# Side-chain swaps in a nanobody against a Desulfovibrio ATP-binding protein

The target is an ATP-binding protein from Desulfovibrio: MAVIFVCGVHGAGKTTFCQKLAKGLNVPHFSASALIKEKSAQAISDEAGDKRVKNIDDNQTLLIAAVREKAALHAKIILDGHTTIIDNSGCYQRLPETVFRDLGITAMVLLEVPAPEIVRRLSLRDGTAPNANFIAAHQAVEKEHARHLADAIKVQLYNLDGSKEGLLDILGKL

The starting nanobody, numbered sequentially along its chain, is: QVQLVESGGGLVQAEGSLRLSCLVSGDVLNVKEEGWYRQAPGKQREFVARIRVYGGPSYADSVRGRFTISKDNSKKTLYLQMGSLQPEDTAVYYCRLEAYFEYWGQGTQVTVSS

Predicted starting complex, target first:
Amino acid sequence: MAVIFVCGVHGAGKTTFCQKLAKGLNVPHFSASALIKEKSAQAISDEAGDKRVKNIDDNQTLLIAAVREKAALHAKIILDGHTTIIDNSGCYQRLPETVFRDLGITAMVLLEVPAPEIVRRLSLRDGTAPNANFIAAHQAVEKEHARHLADAIKVQLYNLDGSKEGLLDILGKL
Amino acid sequence: QVQLVESGGGLVQAEGSLRLSCLVSGDVLNVKEEGWYRQAPGKQREFVARIRVYGGPSYADSVRGRFTISKDNSKKTLYLQMGSLQPEDTAVYYCRLEAYFEYWGQGTQVTVSS
């Protein structure tokens, strides 16, 4: 079973990229945030009073469980997500190595897009201009942590700051 | 547990002002947006204002120019400054936070008298 993890900041185009990649590899694509929401809704539906679903460890436990369910159904999946997230104090939180080991990540792909292009995309979608400096800083932290995680869990990191040539062939052989 | 607690509602005369606050208790991860919604009796809940994770506020057309949304990250508090209030602004105002999960406050009543 192979889990290809695609990361990049909000506005980097992960969803569009992952949809194209999934079609090219003929494999399913899942969003980490959507899986967490789906798994949490199932837990509430089965509710016997389990209240532990509401902290950082609970969110990642939900994600791990959801990915394992999909791995039982599919030999290879594309999972999009983040290596870093923003909390309600505006601070970056780096997701721990153990989460990425438990997800069974076999390869990582980092989408990098120039911050001005992300500003343009989000301005068109949202109708307001986001903070370019904040986006650039978050992308730097995301890149740094993605490299750290790939090294720590011993997987290849593919950085898409220029060329996508051969990526489908490489990821197809995993 | 994460809770959203609104305050600052009440009775105010037309053309008056109110400031709503929403205190978020606890840590929330993967914040995507925070905002205000309102519901008048017999109507559907409607969007008022929001701030997305990278900033840049947006407003419903009906409140643009009269309302201002802001966030104090150190206090984990979202604000709605409401000016030039009219009777049609009468509603229960709800705070919303979207992250891994969607969180709602219990609401605060705003009543604008003529």
């Amino acid at each position: 079973m192979a889990v290809i993890f695609v990361c990049g900041v909000h506005g980097a185009g992960k969803t569009t990229f992952c949809q194209k990649l999934a079609k090219g590899l003929n494999v399913p694509h899942f969003s980490a945030s959507a899986l967490i929401k789906e798994k949490s809704a199932q837990a509430i539906s089965d509710e016997a009073g389990d209240k532990r679903v509401k902290n950082i460890d609970d969110n990642q436990t939900l994600l791990i469980a959801a990915v394992r369910e999909k791995a039982a159904l599919h030999a290879k999946i594309i999972l999009d997500g983040h290596t870093t997230i923003i909390d309600n104090s505006g601070c970056y939180q780096r997701l721990p190595e153990t989460v990425f080991r438990d997800l069974g990540i076999t390869a990582m792909v980092l989408l990098e897009v120039p911050a001005p292009e992300i500003v343009r995309r989000l301005s068109l979608r949202d109708g307001t201009a986001p903070n370019a400096n904040f986006i650039a800083a978050h992308q730097a932290v995301e890149k740094e942590h993605a490299r750290h995680l790939a090294d720590a869990i011993k997987v290849q990191l593919y950085n898409l700051d220029g060329s996508k040539e051969g990526l489908l062939d490489i990821l197809g052989k995993l | 547990q994460v809770q959203l607690v609104e305050s600052g509602g009440g009775l105010v005369q037309a053309e008056g002002s109110l400031r709503l606050s929403c205190l978020v208790s606890g840590d929330v991860l993967n914040v995507k947006e925070e905002g205000w919604y309102r519901q008048a009796p017999g109507k559907q809940r409607e969007f008022v204002a929001r701030i997305r994770v990278y900033g840049g506020p947006s407003y419903a057309d009906s409140v643009r120019g009269r309302f201002t949304i802001s966030k104090d990250n150190s206090k984990k508090t979202l604000y709605l400054q409401m000016g030039s209030l009219q009777p049609e602004d009468t509603a229960v105002y709800y705070c919303r936070l979207e992250a891994y999960f969607e969180y709602w406050g219990q609401g605060t009543q705003v009543t604008v008298s003529s």

Every structure and binding outcome described here is a computed prediction, and none has been measured.

## Contacts in the three binding loops

Step 1 is V31F, and its effect on target binding is a probable large impairment. In CDR1, the binder's V31 makes a backbone-to-backbone hydrogen bond with target I86 and rests against target D87 and N88. With phenylalanine, the complex cannot be modelled reliably, which suggests that the ring is too bulky here. The starting design remains the reference, the best design so far.

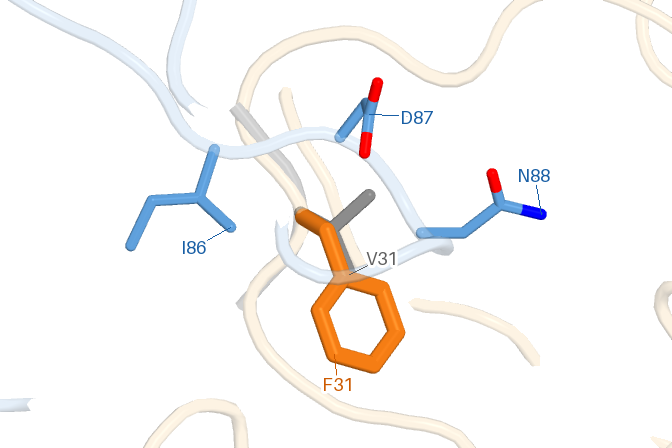
V31F beside target I86, D87 and N88, with the old side chain in gray, the new one in orange and target residues in blue. The close-ups each come from a single predicted structure, whose polar contacts are dashed; the text goes by what most predictions agree on, which may be fewer bonds.

In step 2, F101R is predicted to be an affinity-enhancing change. The binder's F101, in CDR3, lies against target I36 and S40; arginine keeps S40 and trades I36 for target V53. A polar side chain may suit this spot better than a hydrophobic ring, though the contacts alone do not settle why. F101R enters the reference.

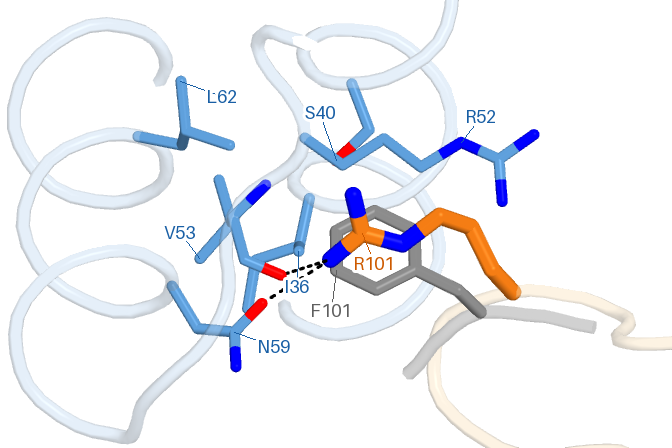
F101R among target I36, S40, R52, V53, N59 and L62.

For the Y54M variant of step 3, binding probably deteriorates sharply. In CDR2, the binder's Y54 nestles among target H10, F134, I135 and H138, hydrogen-bonds to H138, and pairs its backbone with that of target N131. The methionine variant has no dependable placement on the target. A flexible chain presumably cannot replace the broad ring and its hydroxyl, and the reference keeps tyrosine.

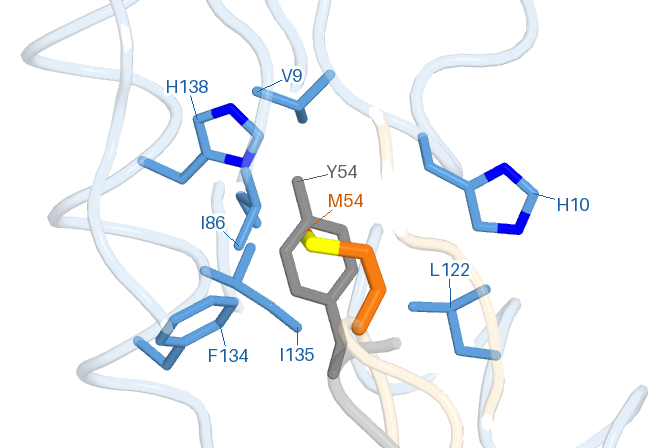
Y54M with target H10, I86, L122, F134, I135 and H138 around it.

Step 4 combines K32S and R52G: a probable wash for binding. The binder's K32, in CDR1, only grazes target S33. Its R52, in CDR2, forms a salt bridge with target D126 but also sits near the like charge of target R125. Neither replacement holds a lasting contact. Elsewhere, binder P57 gains a backbone hydrogen bond to target T128, and binder E98 recovers a salt bridge to target K37 seen in the starting design. Gains and losses may cancel, and neither swap is kept.

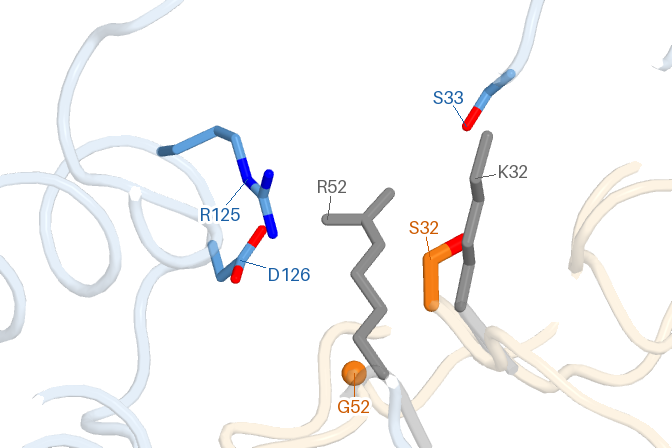
R52G and K32S with target S33, R125 and D126.

In step 5, the P57S variant is expected to enhance affinity. Proline at this CDR2 position just brushes target T128, whereas serine makes a backbone hydrogen bond to it, and binder E98 again pairs with target K37. Both contacts appear in step 4 without a net benefit, so they are an incomplete explanation; relief from proline's rigid backbone may also help. P57S joins F101R in the reference.

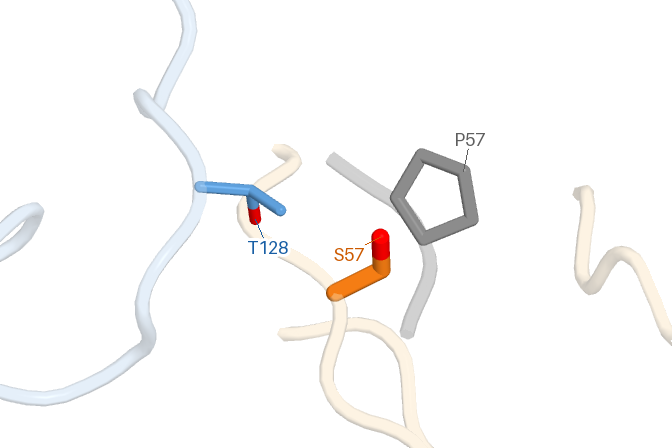
P57S next to target T128.

## Hydrophobic and aromatic contacts around target I85 and I86

For L29F, step 6, binding to the target probably persists unchanged. The binder's L29, in CDR1, leans on target I56, I85 and D87. Phenylalanine keeps these and reaches target Q93, while binder Y54 loses touch with target L122. The site seems to accept either hydrophobic side chain without rewarding the larger one, so leucine stays.

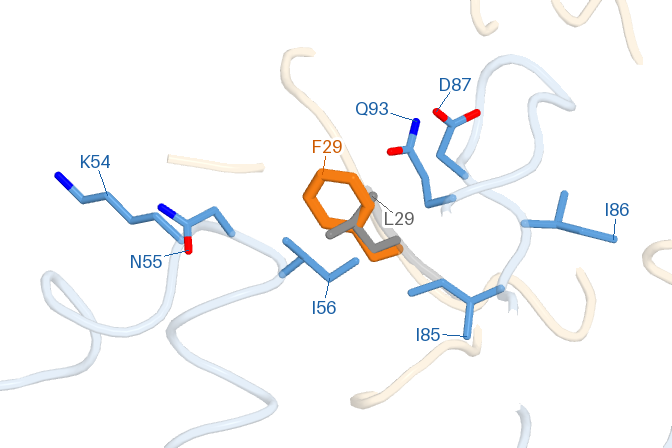
L29F near target I56, I85, D87 and Q93.

Step 7 is Y54R: a probable severe impairment of binding. In the current reference, the binder's Y54 touches target I86 and L122 as well as H10, F134, I135 and H138. Arginine yields no trustworthy model of the complex. Burying a positive charge among these largely nonpolar and aromatic neighbours is likely to be costly, and the swap is dropped.

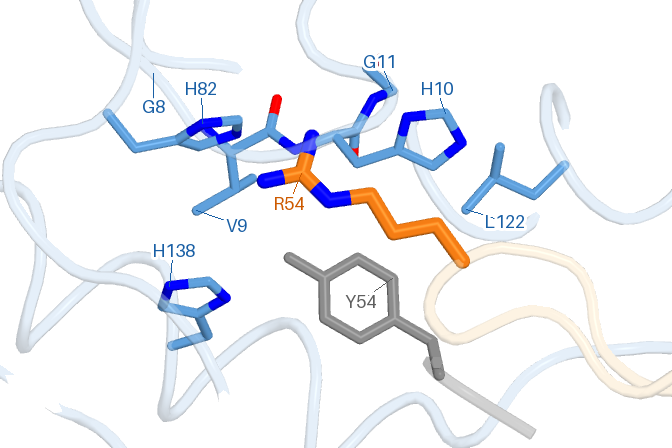
Y54R, laid onto the earlier design's pose, with target V9, H10, H82, L122 and H138.

In step 8, V31S is predicted to be a strongly affinity-reducing change. Serine preserves the backbone hydrogen bond to target I86 and the contact with target N88, but no longer meets target D87. Binder L29 also parts from target I56. Taken with V31F, this suggests that position 31 needs a compact nonpolar side chain, and that the backbone bond alone is not enough. The reference retains valine.

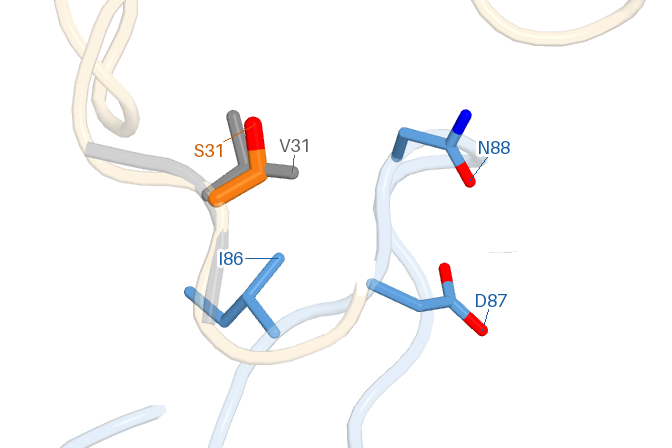
V31S alongside target I86, D87 and N88.

With Y54L and R101T together in step 9, binding probably deteriorates greatly. Of the tyrosine's partners, leucine keeps only target H10 and F134, and the hydrogen bonds to target N131 and H138 disappear. The binder's R101 only skims target S40, I44, R52 and V53, and threonine skims just S40.

Other losses follow: binder S58 gives up a hydrogen bond to the backbone of target D126, binder E98 its salt bridge to target K37, and binder Y100 its contact with target I85. Position 54 looks the likelier cause, but this step cannot separate the swaps. Neither is carried forward.

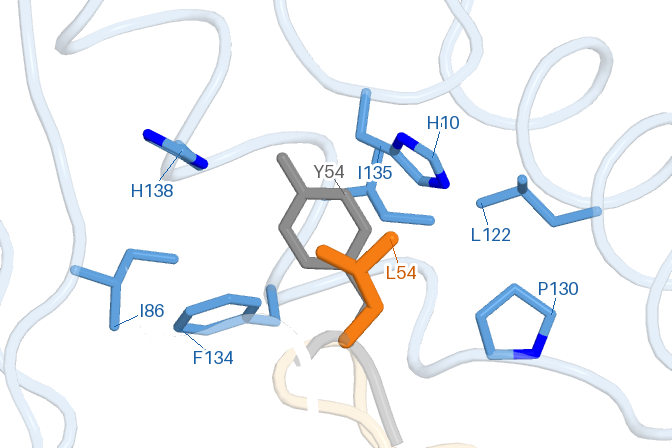
Y54L amid target H10, I86, L122, F134, I135 and H138.

Step 10 pairs Y54H with Y100L: a probable large impairment. Besides altering the ring that faces target H10, F134 and H138, this removes a CDR3 tyrosine that lies against target I36, N59 and I85 and hydrogen-bonds to target Q60. No reliable bound arrangement emerges. Both replacements are smaller and lack the hydroxyl, so either or both could be responsible. The reference is unchanged.

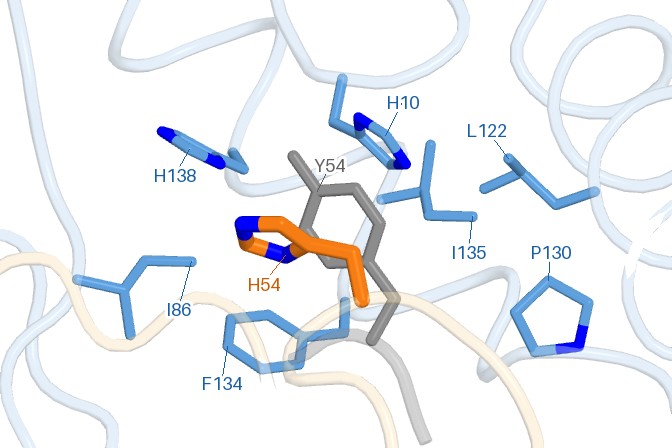
Y54H, laid onto the earlier design's pose, with target H10, I86, L122, F134, I135 and H138.

For the binder in complex with the target, Y100R in step 11 is computed to reduce affinity substantially. Arginine still reaches target I36 and N59, but loses the contact with target I85 and the hydrogen bond to target Q60. Tyrosine apparently supplies both a flat packing surface and a well-placed polar tip, which arginine's length does not make up for. Y100 stays.

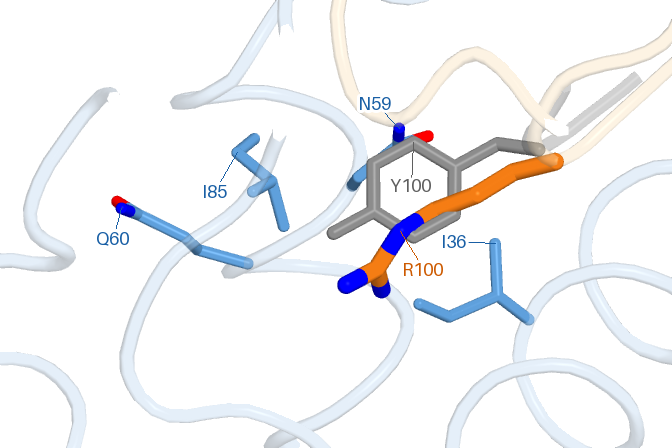
Y100R with target I36, N59, Q60 and I85.

For Y54L alone, step 12, binding probably deteriorates steeply. Where tyrosine spans the pocket between target H10, I86, L122, F134, I135 and H138, the leucine variant cannot be placed with confidence. This swap is therefore enough for a large predicted loss without the R101T of step 9. Hydrophobic character alone seems insufficient at position 54, and the reference stands.

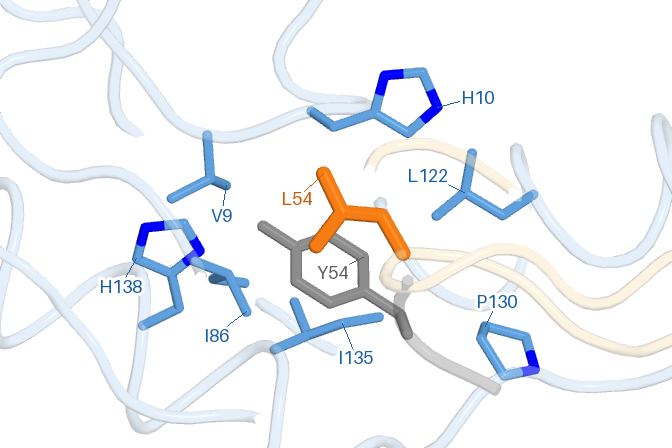
Y54L, laid onto the earlier design's pose, with target H10, I86, L122, I135 and H138.

## The glycines of CDR1 and CDR2

Step 13 is G26P: a probable major impairment of binding. The backbone of the binder's G26, in CDR1, hydrogen-bonds to target N88, while proline makes no stable contact. Binder V28 and framework residue K76 also stop packing against N88, and binder S58 loses its bond to target D126. Proline restricts the backbone and has no amide hydrogen, so it plausibly reshapes the loop around target N88. Glycine is retained.

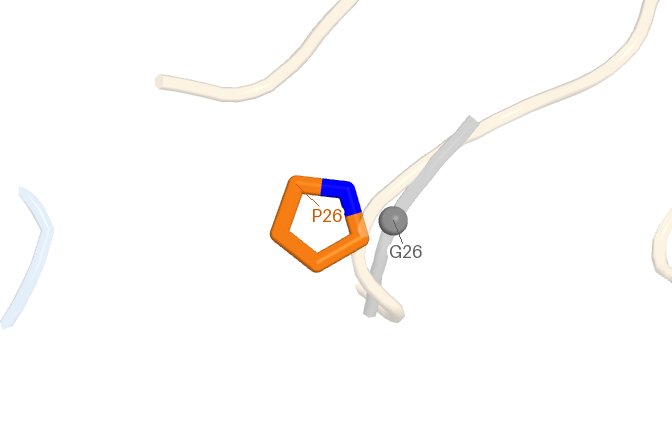
G26P, with no target residue close enough to be drawn.

In step 14, G55A is modelled as an affinity-reducing change. The binder's G55, in CDR2, has only a glancing contact with target P130, and alanine has none that persists. Nearby, binder V53 gains target H10 while binder Y54 loses target L122. The added methyl group may nudge the turn that seats Y54, although the same L122 contact disappears in step 6 at no evident cost. The swap is not kept.

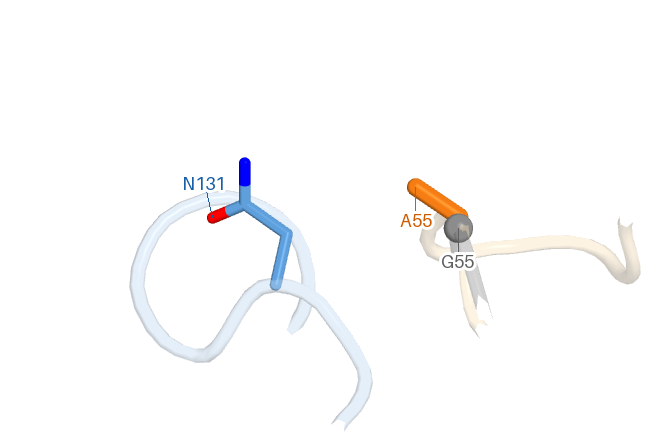
G55A near target N131.

For G56I, step 15, binding probably deteriorates by a wide margin. The binder's G56 sits lightly against target D126, T128, A129 and P130, whereas isoleucine presses on target L122, D126 and P130. In exchange, packing is lost between binder R52 and target D126, binder V53 and target I86, and binder Y100 and target I85. A branched, nonpolar side chain seems to win local contact by displacing its neighbours. The reference keeps glycine.

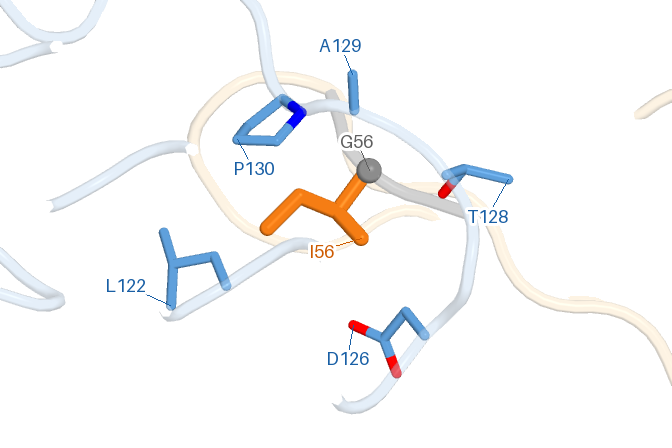
G56I beside target L122, D126, T128, A129 and P130.

## The rim near target S40, D87 and T128

Step 16 is R101D: a probable wash for binding. Arginine's faint contacts with target S40, I44, R52 and V53 give way to an aspartate with no steady partner. Binder S57 gains a hydrogen bond to target T128, and binder Y54 loses target L122. Since reversing the charge matters so little, the gain in step 2 may owe more to removing phenylalanine than to adding arginine. R101 remains.

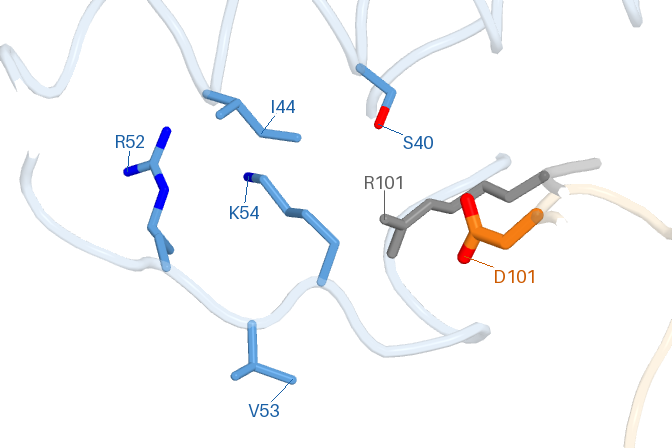
R101D with target S40, I44, R52, V53 and K54.

In step 17, D27L together with S57K is predicted to enhance affinity. In CDR1, the binder's D27 scarcely reaches target N88, while leucine settles against target D87. In CDR2, lysine keeps serine's backbone hydrogen bond to target T128. New packing and the removal of a negative charge near target D87 offer a plausible explanation, but neither swap is tested alone, so the credit belongs to the pair. Both enter the reference.

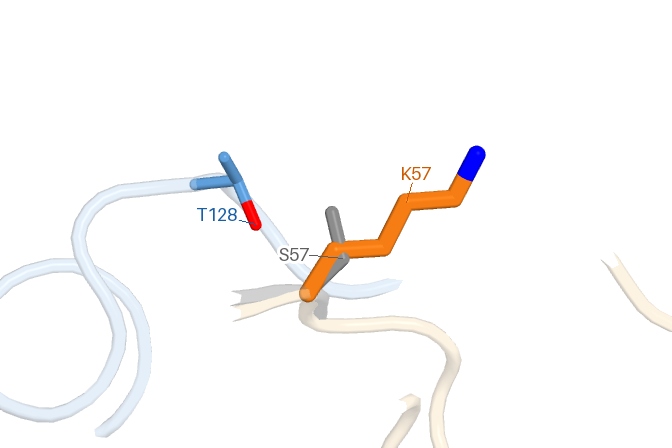
S57K next to target T128.

For G56D, step 18, binding probably stays about the same. In place of glycine's light touches, aspartate hydrogen-bonds to target T128 and lies along T128, A129 and P130, but comes near the like charge of target D126. Binder R52 leaves target R125 and bonds to T128, binder Y54 gains target P130, and binder K57 loses its backbone bond to T128. These changes appear to balance. Position 56 thus seems to tolerate a small polar side chain better than isoleucine, but the swap is not adopted.

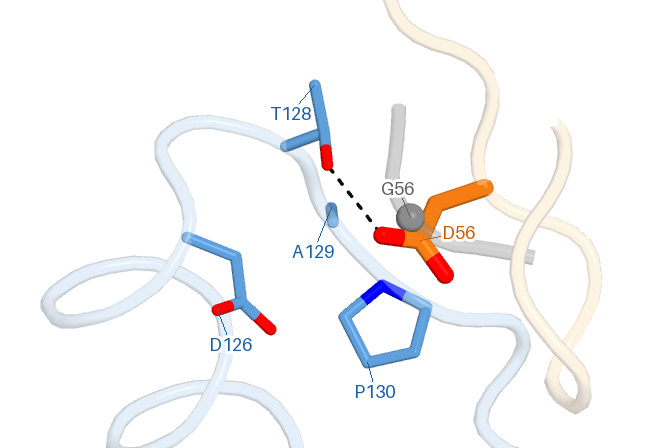
G56D beside target D126, T128, A129 and P130.

## The interface as a whole

The best design is the reference from step 17. It carries D27L, P57K (by way of serine) and F101R, has a confidently modelled interface, and is predicted to bind far better than the starting nanobody.

Its sequence is: QVQLVESGGGLVQAEGSLRLSCLVSGLVLNVKEEGWYRQAPGKQREFVARIRVYGGKSYADSVRGRFTISKDNSKKTLYLQMGSLQPEDTAVYYCRLEAYREYWGQGTQVTVSS

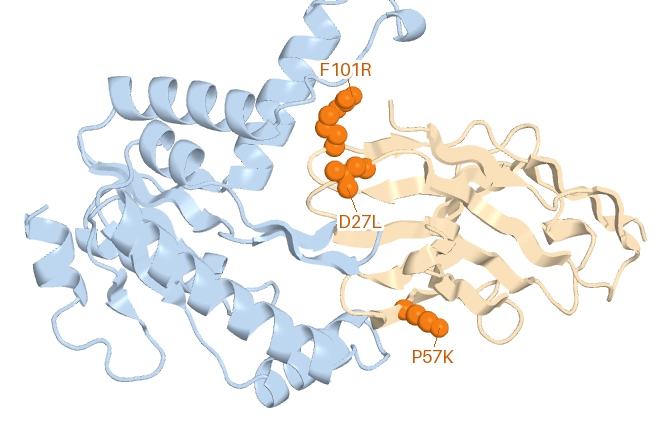
The whole final complex, with the target in pale blue, the binder in pale orange and the side chains that differ from the start as orange spheres.

The predictions favor a binder anchored through all three loops. In CDR2, they favor tyrosine at 54, with its ring among target H10, I86, L122, F134 and I135 and a hydrogen bond to target H138. In CDR3, they favor tyrosine at 100, lying against target I36, N59 and I85 and bonding to target Q60. In CDR1, whose backbone bonds to target I86 and N88, they favor glycine at 26 and a compact, nonpolar valine at 31.

The predicted gains lie around these anchors: a charged residue of either sign in place of phenylalanine at binder position 101, serine in place of proline at 57, and then lysine there combined with leucine at 27. Position 29 accepts leucine or phenylalanine, and the side chains of binder K32 and R52 appear dispensable when swapped together.

The changes to avoid, on these predictions, are non-aromatic replacements for either anchoring tyrosine, a bulky ring or a small polar group at 31, proline at 26, even a methyl group at 55, and a branched hydrophobic side chain at 56.